# Side-chain substitutions in a minibinder against an Acinetobacter phage tail assembly protein

The target is a phage tail assembly protein from Acinetobacter.

Target sequence: MKLSILGTLPVALTVLVKGKAVTSREIEFSDIDSAELIKARSSGISGDYLQIHELCAKIKLVDSKGEKHAVPYDVLAFSTSANLKKLEELEYELLVKLQAESSENQSS

Starting minibinder sequence: SMTIEEKMDEYLEKEFADVTIENLEELLEILKDQMDKGLASDFNERMYKKAEERLAELKAEAA

A model of the two together, with the target as the first chain:
Amino acid sequence: MKLSILGTLPVALTVLVKGKAVTSREIEFSDIDSAELIKARSSGISGDYLQIHELCAKIKLVDSKGEKHAVPYDVLAFSTSANLKKLEELEYELLVKLQAESSENQSS
Amino acid sequence: SMTIEEKMDEYLEKEFADVTIENLEELLEILKDQMDKGLASDFNERMYKKAEERLAELKAEAA
């Protein structure tokens, strides 16, 4: 089971899903496996920020019905730096949670 | 080399290529609300502008 945490961005993101607007501040930030990370690192074109591709692979935008949506690179890249800072904070929180789970496994 | 605004426009033009009038009207309502509340980014404001332009284009084609 992949670990995840929920967070609220300072500024909402808007994505189009089959032409329909989805706007939310709510983000699920999840751990990803090595294949997903490698795919994210390989998906960029020259000039793209690798960090943003990796973040997009780890997050989903959570709508008011609880449905989860992908966030395109450009949506995140063009959003405010406050959103990137919050995502970095969520990444750290997930790492702490992963370390706590690793320690519990070793203790048993 | 492309400016930030040109990159935004390229993305938005691609996203709006296959949208309906109804899709754009709903998007404009959402973005207007965010702008009225002071919660819209520069990108959201540009999205609003481009959506208005695309909506006008589709309505002119339908007339």

All structures and binding outcomes here are computational estimates, and none has been measured.

## Variant 1: N44→H

N44→H, in the binder's third helix, is favored by the calculation. The original asparagine only grazes target A12 and T14. Histidine forms hydrogen bonds with the backbone of A12 and with T14, and nearby binder M47 now rests against T14 too. The imidazole ring probably reaches polar partners that the shorter amide cannot engage well. This variant becomes the parent sequence, on which further substitutions are made.

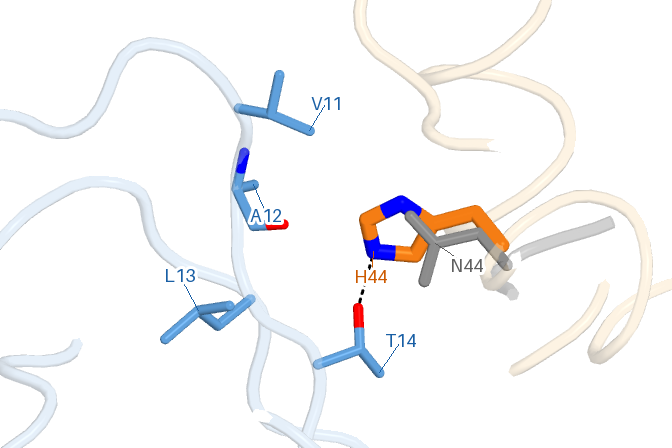
Binder N44→H beside target V11, A12, L13 and T14, with the old side chain in gray, the new one in orange and target residues in blue. In every panel, a dashed line is a polar contact in that particular model; the description keeps to bonds found in a majority of the models.

## Variant 2: Y11→F + L39→T + H44→Q

Together, Y11→F + L39→T + H44→Q are predicted to destabilize the complex. In the binder's first helix, F11 keeps tyrosine's contacts with target D74 and V75 and adds P72. Binder loop position 39 brushes target V11 with either side chain, and Q44 reproduces histidine's hydrogen bonds to target A12 and T14. These contacts do not explain the loss, and the parent sequence is kept.

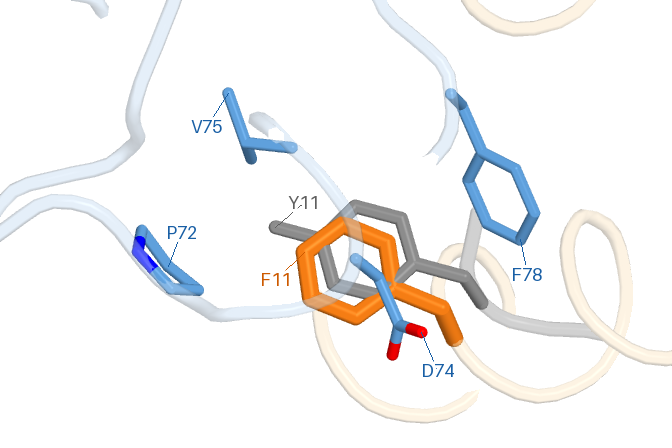
Binder Y11→F with target P72, D74, V75 and F78.

## Variant 3: Y11→E + I30→A + L31→T

The calculation strongly disfavors Y11→E + I30→A + L31→T. In the parent sequence, binder Y11 lies against target D74 and V75, while I30 in the second helix meets target T23. Binder L31 has no consistent target partner. The variant cannot be placed reliably on the target. Removing so much nonpolar surface may weaken the interface, the binder's own fold or both.

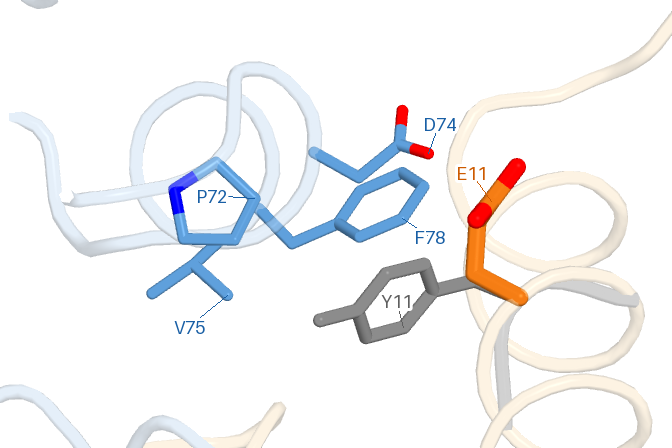
Binder Y11→E, overlaid on the parent's pose, with target P72, D74, V75 and F78.

## Variant 4: F43→E

F43→E, in the third helix, is predicted to destabilize the complex greatly. Phenylalanine sits against target F78, whereas glutamate contacts target T14 and hydrogen-bonds to its backbone. The binder shifts: its Y11, E15 and R46 pick up target P72, L16 and F78, respectively, while its K7 leaves F78 and its N23 leaves G19. The new contacts apparently cannot make up for trading an aromatic pairing for a charge that is costly to bury.

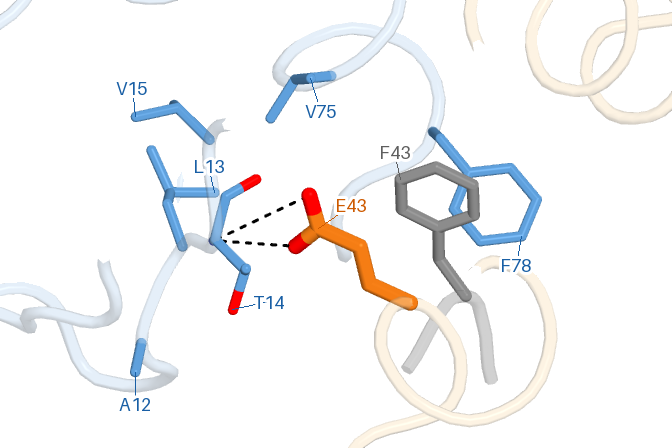
Binder F43→E with target A12, L13, T14, V15, V75 and F78.

## Variant 5: V19→Q + E22→S + F43→W

V19→Q + E22→S + F43→W is heavily disfavored by the calculation. Beforehand, binder loop residue V19 lightly touches target L16 and G19, E22 has no lasting contact, and F43 meets target F78. Afterward, no dependable binding arrangement emerges. Tryptophan may be too bulky for position 43 despite being aromatic, although the accompanying substitutions could also be responsible.

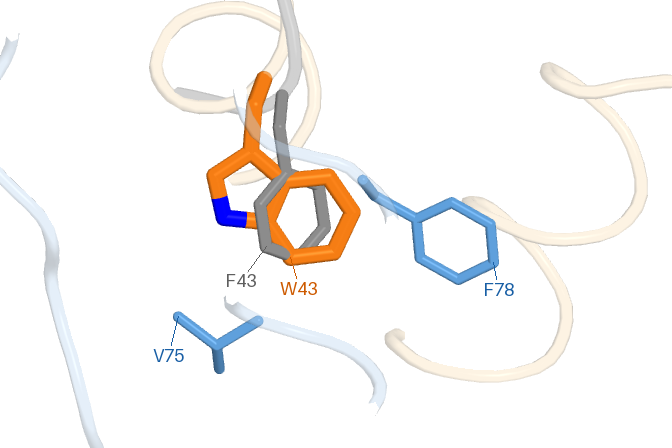
Binder F43→W near target V75 and F78.

## Variant 6: E22→Y

With E22→Y, predicted stability is essentially unchanged. Neither glutamate nor tyrosine at this second-helix position holds a steady contact with the target. A large aromatic ring seems to offer little where it has no surface to cover, and the parent sequence keeps E22.

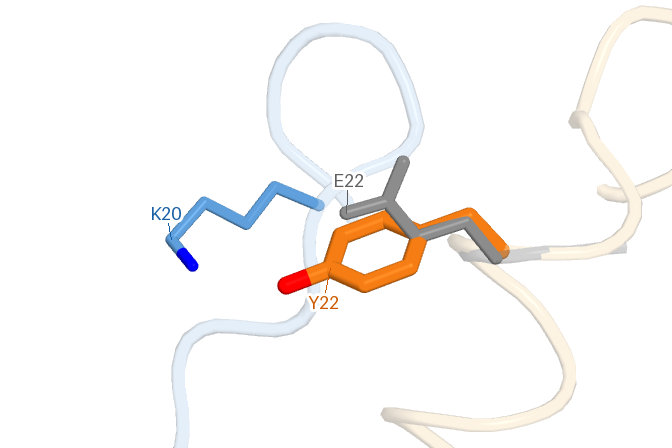
Binder E22→Y shown with target K20.

## Variant 7: E22→H + A40→I + H44→N

The combination E22→H + A40→I + H44→N is disfavored by the calculation. Binder position 22 and loop position 40 make no persistent target contact before or after. Restoring N44 removes the hydrogen bonds to target A12 and T14, and binder M47 loses T14 as well. This mirrors variant 1, making the reversion the likeliest cause.

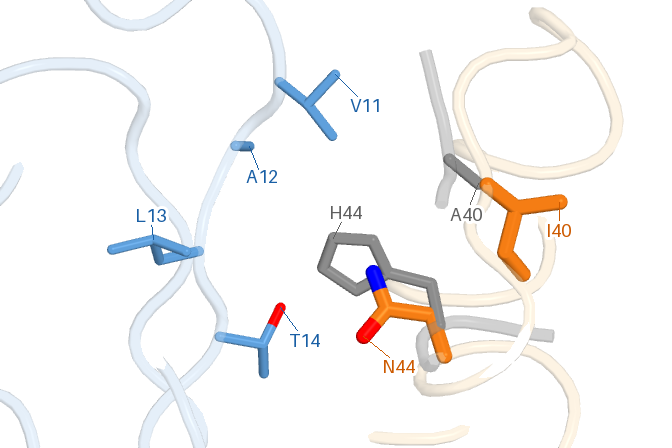
Binder H44→N and A40→I with target V11, A12, L13 and T14.

## Variant 8: H44→Q

On its own, H44→Q is predicted to destabilize the complex. Glutamine keeps the hydrogen bond to the backbone of target A12 but loses the one to T14. That may not be the whole explanation, since Q44 retains the T14 bond in variant 2, which is also disfavored. Histidine's rigid ring may fit this site better than either amide, and H44 stays.

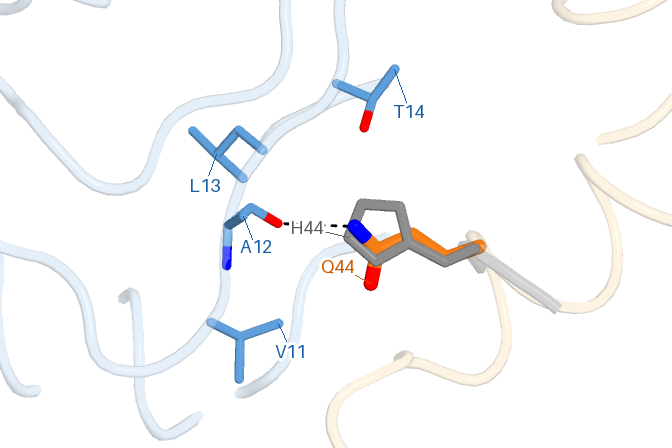
Binder H44→Q beside target V11, A12, L13 and T14.

## Variant 9: E15→P + L31→I + M47→Q

A large destabilization is predicted for E15→P + L31→I + M47→Q. In the parent sequence, binder E15 skims target L16, L31 has no regular partner, and M47 leans on target T14. The variant's position on the target is uncertain. Proline, lacking a backbone amide hydrogen, could disturb the first helix, and glutamine makes position 47 more polar, but their effects cannot be separated.

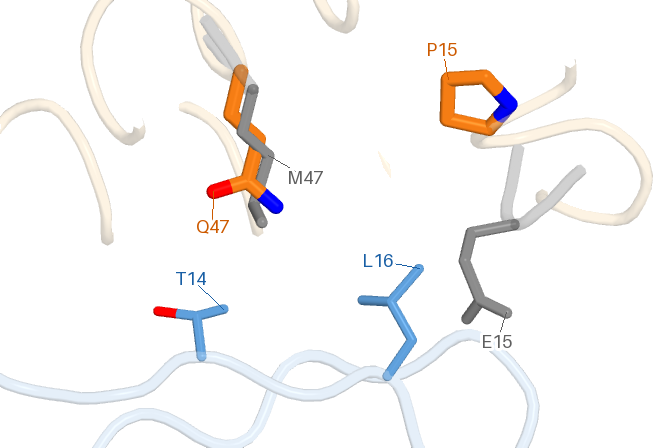
Binder M47→Q and E15→P, overlaid on the parent's pose, with target T14 and L16.

## Variant 10: S41→D

S41→D, in the loop before the binder's third helix, is strongly favored by the calculation. Serine makes only glancing contact with target V11 and T80. Aspartate fits against both and hydrogen-bonds to the backbone of T80. Its carboxylate reaches farther than serine's hydroxyl and is a good acceptor for a backbone amide, which plausibly anchors the binder between these target loops. D41 joins H44 in the parent sequence.

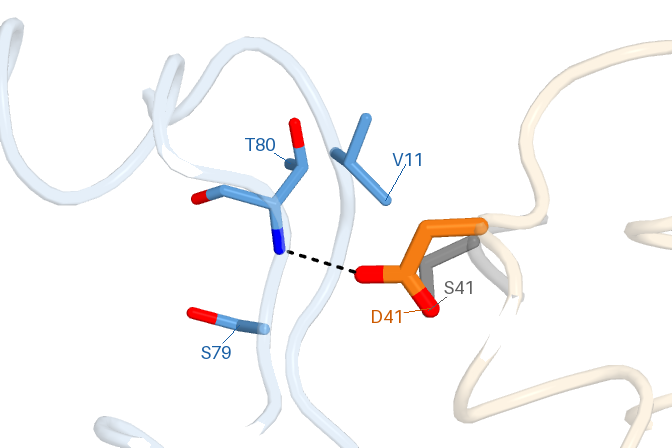
Binder S41→D with target V11, S79 and T80.

## Variant 11: I30→F

The calculation sharply disfavors I30→F. Either side chain contacts target T23, on a strand. With phenylalanine, binder E15 and V19 gain contacts with target L16 and G19, respectively, but binder D41 loses target V11. The larger ring may nudge the binder away from its fit around D41, so I30 is retained.

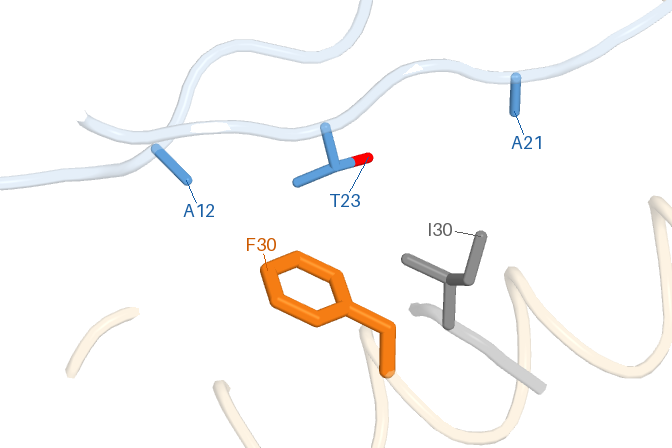
Binder I30→F with target A12, A21 and T23.

## Variant 12: K7→Y + L27→F + Q34→E

K7→Y + L27→F + Q34→E is predicted to destabilize the complex severely. In the parent sequence, binder K7 rests on target F78, L27 meets target A21, and Q34 grazes target A12, T14 and T23. The variant yields no trustworthy bound structure. Crowding by the new rings and an added charge near the target's strands are both possible causes.

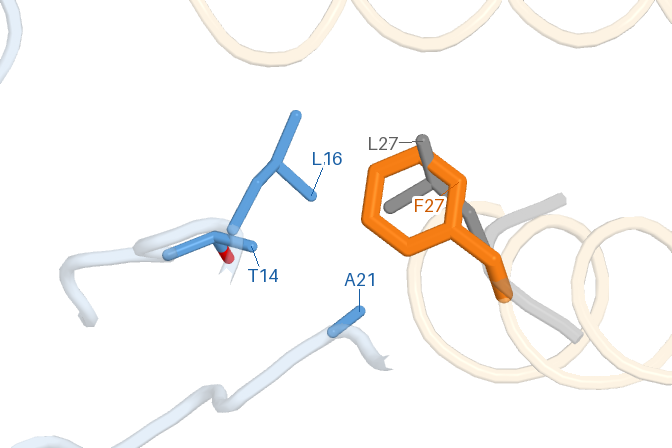
Binder L27→F with target T14, L16 and A21.

## Variant 13: Y11→F

Y11→F alone is neither favored nor disfavored to any clear degree. Both rings contact target D74, V75 and F78, suggesting that the ring does the work against this target helix and the hydroxyl adds little. It also hints that the loss in variant 2 comes from the other substitutions, though the parent differs there. Y11 remains.

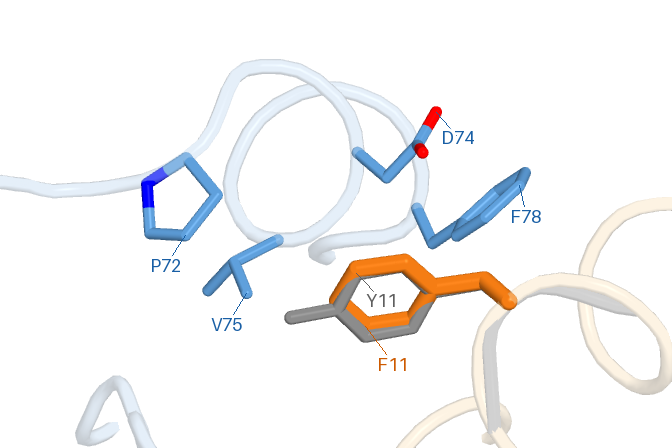
Binder Y11→F beside target P72, D74, V75 and F78.

## Variant 14: D33→E + A40→S + D41→S

D33→E + A40→S + D41→S is strongly disfavored by the calculation. Binder position 33 has no steady partner in either form, and position 40 loses a faint contact with target V11. Returning to S41 gives up the contacts with target V11 and T80, including the backbone hydrogen bond. Binder L27 gains target L16 and binder F43 gains target V75, evidently without compensating. Given variant 10, losing aspartate is probably the main cost.

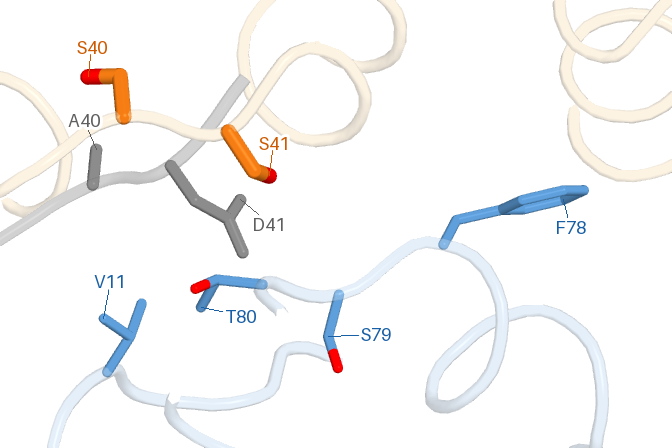
Binder D41→S and A40→S with target V11, F78, S79 and T80.

## Variant 15: I4→Q + E10→A + Q34→M

Together, I4→Q + E10→A + Q34→M are predicted to stabilize the complex. In the first helix, position 4 contacts target F78 with either side chain, and position 10 has no consistent contact. In the second, M34 settles against target T23, where glutamine only brushes A12, T14 and T23. Flexible, nonpolar methionine may suit threonine's methyl group, while alanine may support the binder's helix. No substitution is tested alone, so the gain belongs to the set, and all three enter the parent sequence.

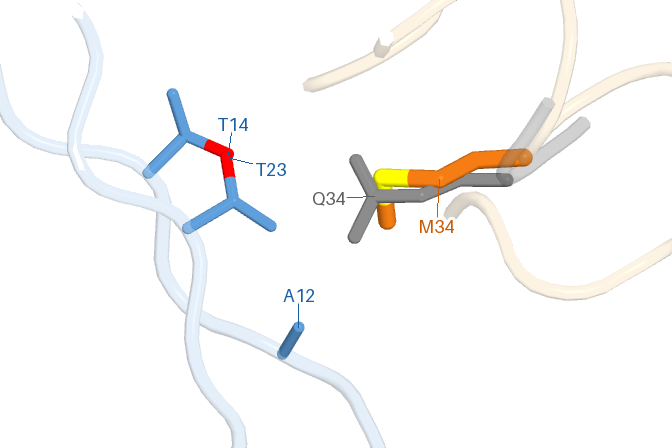
Binder Q34→M with target A12, T14 and T23.

## Variant 16: M8→W

The calculation disfavors M8→W in the first helix. Tryptophan touches target F78 as methionine does, but binder Q4 loses its contact with that ring. Several binder side chains share F78, and a rigid indole may crowd a neighbor that flexible methionine accommodates. The parent sequence keeps M8.

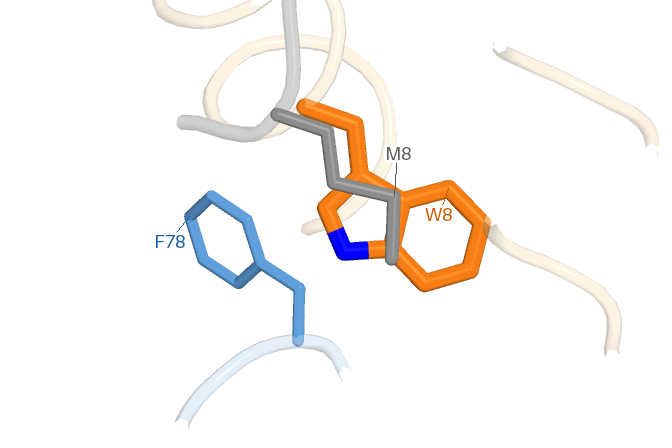
Binder M8→W beside target F78.

## Variant 17: K7→R + Y11→V + N23→G

For K7→R + Y11→V + N23→G, the prediction is a much less stable complex. Before the change, binder K7 meets target F78, Y11 spans target D74, V75 and F78, and N23 lies against target G19. The variant's placement is too uncertain to assign contacts. Valine lacks the reach of a ring and glycine may loosen the second helix, but no single substitution can be blamed.

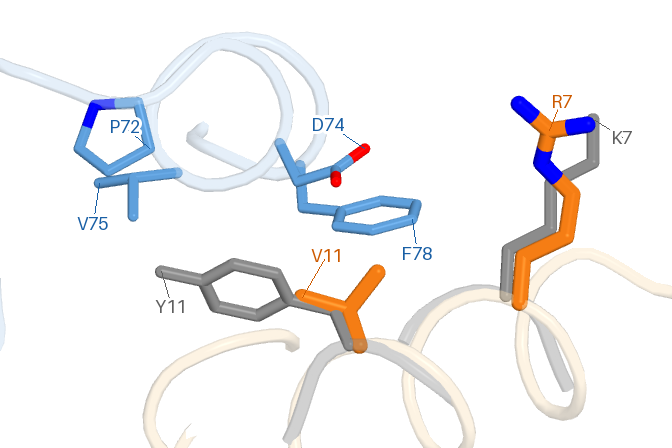
Binder Y11→V and K7→R with target P72, D74, V75 and F78.

## Variant 18: L27→E

L27→E, in the second helix, is heavily disfavored by the calculation. Leucine makes a nonpolar contact with target A21, and with glutamate no reliable bound arrangement is found. Alanine's methyl group offers a carboxylate nothing in exchange for lost water, so the site probably calls for a hydrophobic side chain of suitable size. L27 is retained.

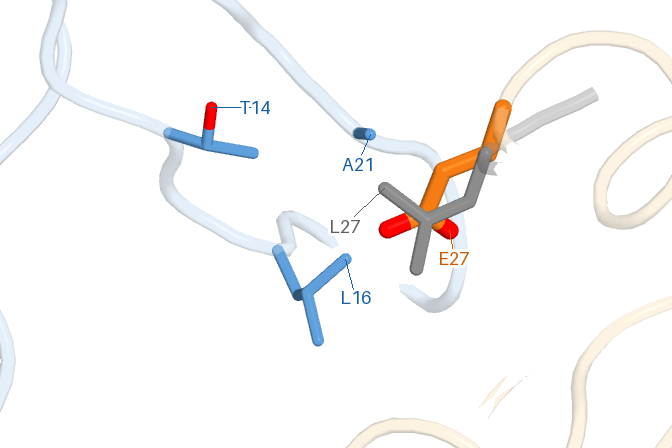
Binder L27→E with target T14, L16 and A21.

## The resulting design

The best design overall is variant 15, which carries I4→Q + E10→A + Q34→M + S41→D + N44→H relative to the start. The calculation strongly favors it over the starting sequence, and its interface is predicted with confidence.

Final sequence: SMTQEEKMDAYLEKEFADVTIENLEELLEILKDMMDKGLADDFHERMYKKAEERLAELKAEAA

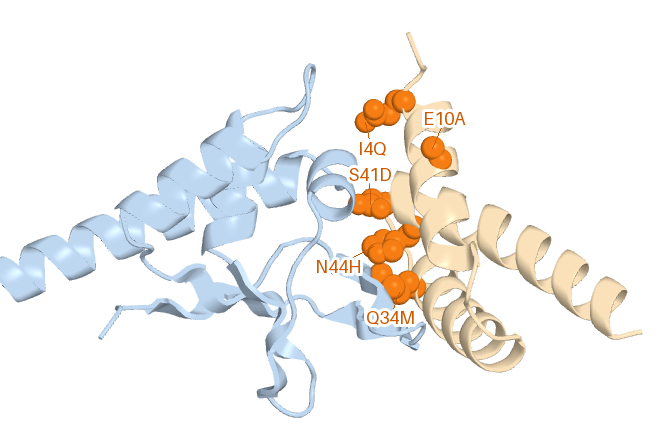
The whole final complex, with the target in pale blue, the binder in pale orange and side chains that differ from the start as orange spheres.

## What this target wants from a binder

The predictions favor polar side chains that reach the backbone of the target's loops. Aspartate at binder position 41 engages target T80 and V11, and histidine at 44 bonds to target A12 and T14. Each is supported by a single substitution. Serine at 41 and either amide at 44 fare worse.

Around the target helix bearing F78, the favored design gathers binder Q4, K7, M8, Y11 and F43. Tyrosine and phenylalanine serve about equally at 11, methionine is preferred to tryptophan at 8, and phenylalanine is much preferred to glutamate at 43.

Along the target's strands, the predictions favor mostly medium-sized hydrophobic side chains: binder L27 on target A21, I30 and M34 on T23, and M47 on T14. The evidence for M34 and M47 comes only from combined substitutions. Binder F16 on target L16 and binder N23 on target loop residue G19 complete the modelled interface, though neither is varied alone.

The calculation argues against negative charge at binder positions 27 and 43, and against bulky rings at 8 and 30. It also cautions against judging a variant by its new contacts, since these can accompany a large predicted loss when those of D41 or F43 are disturbed.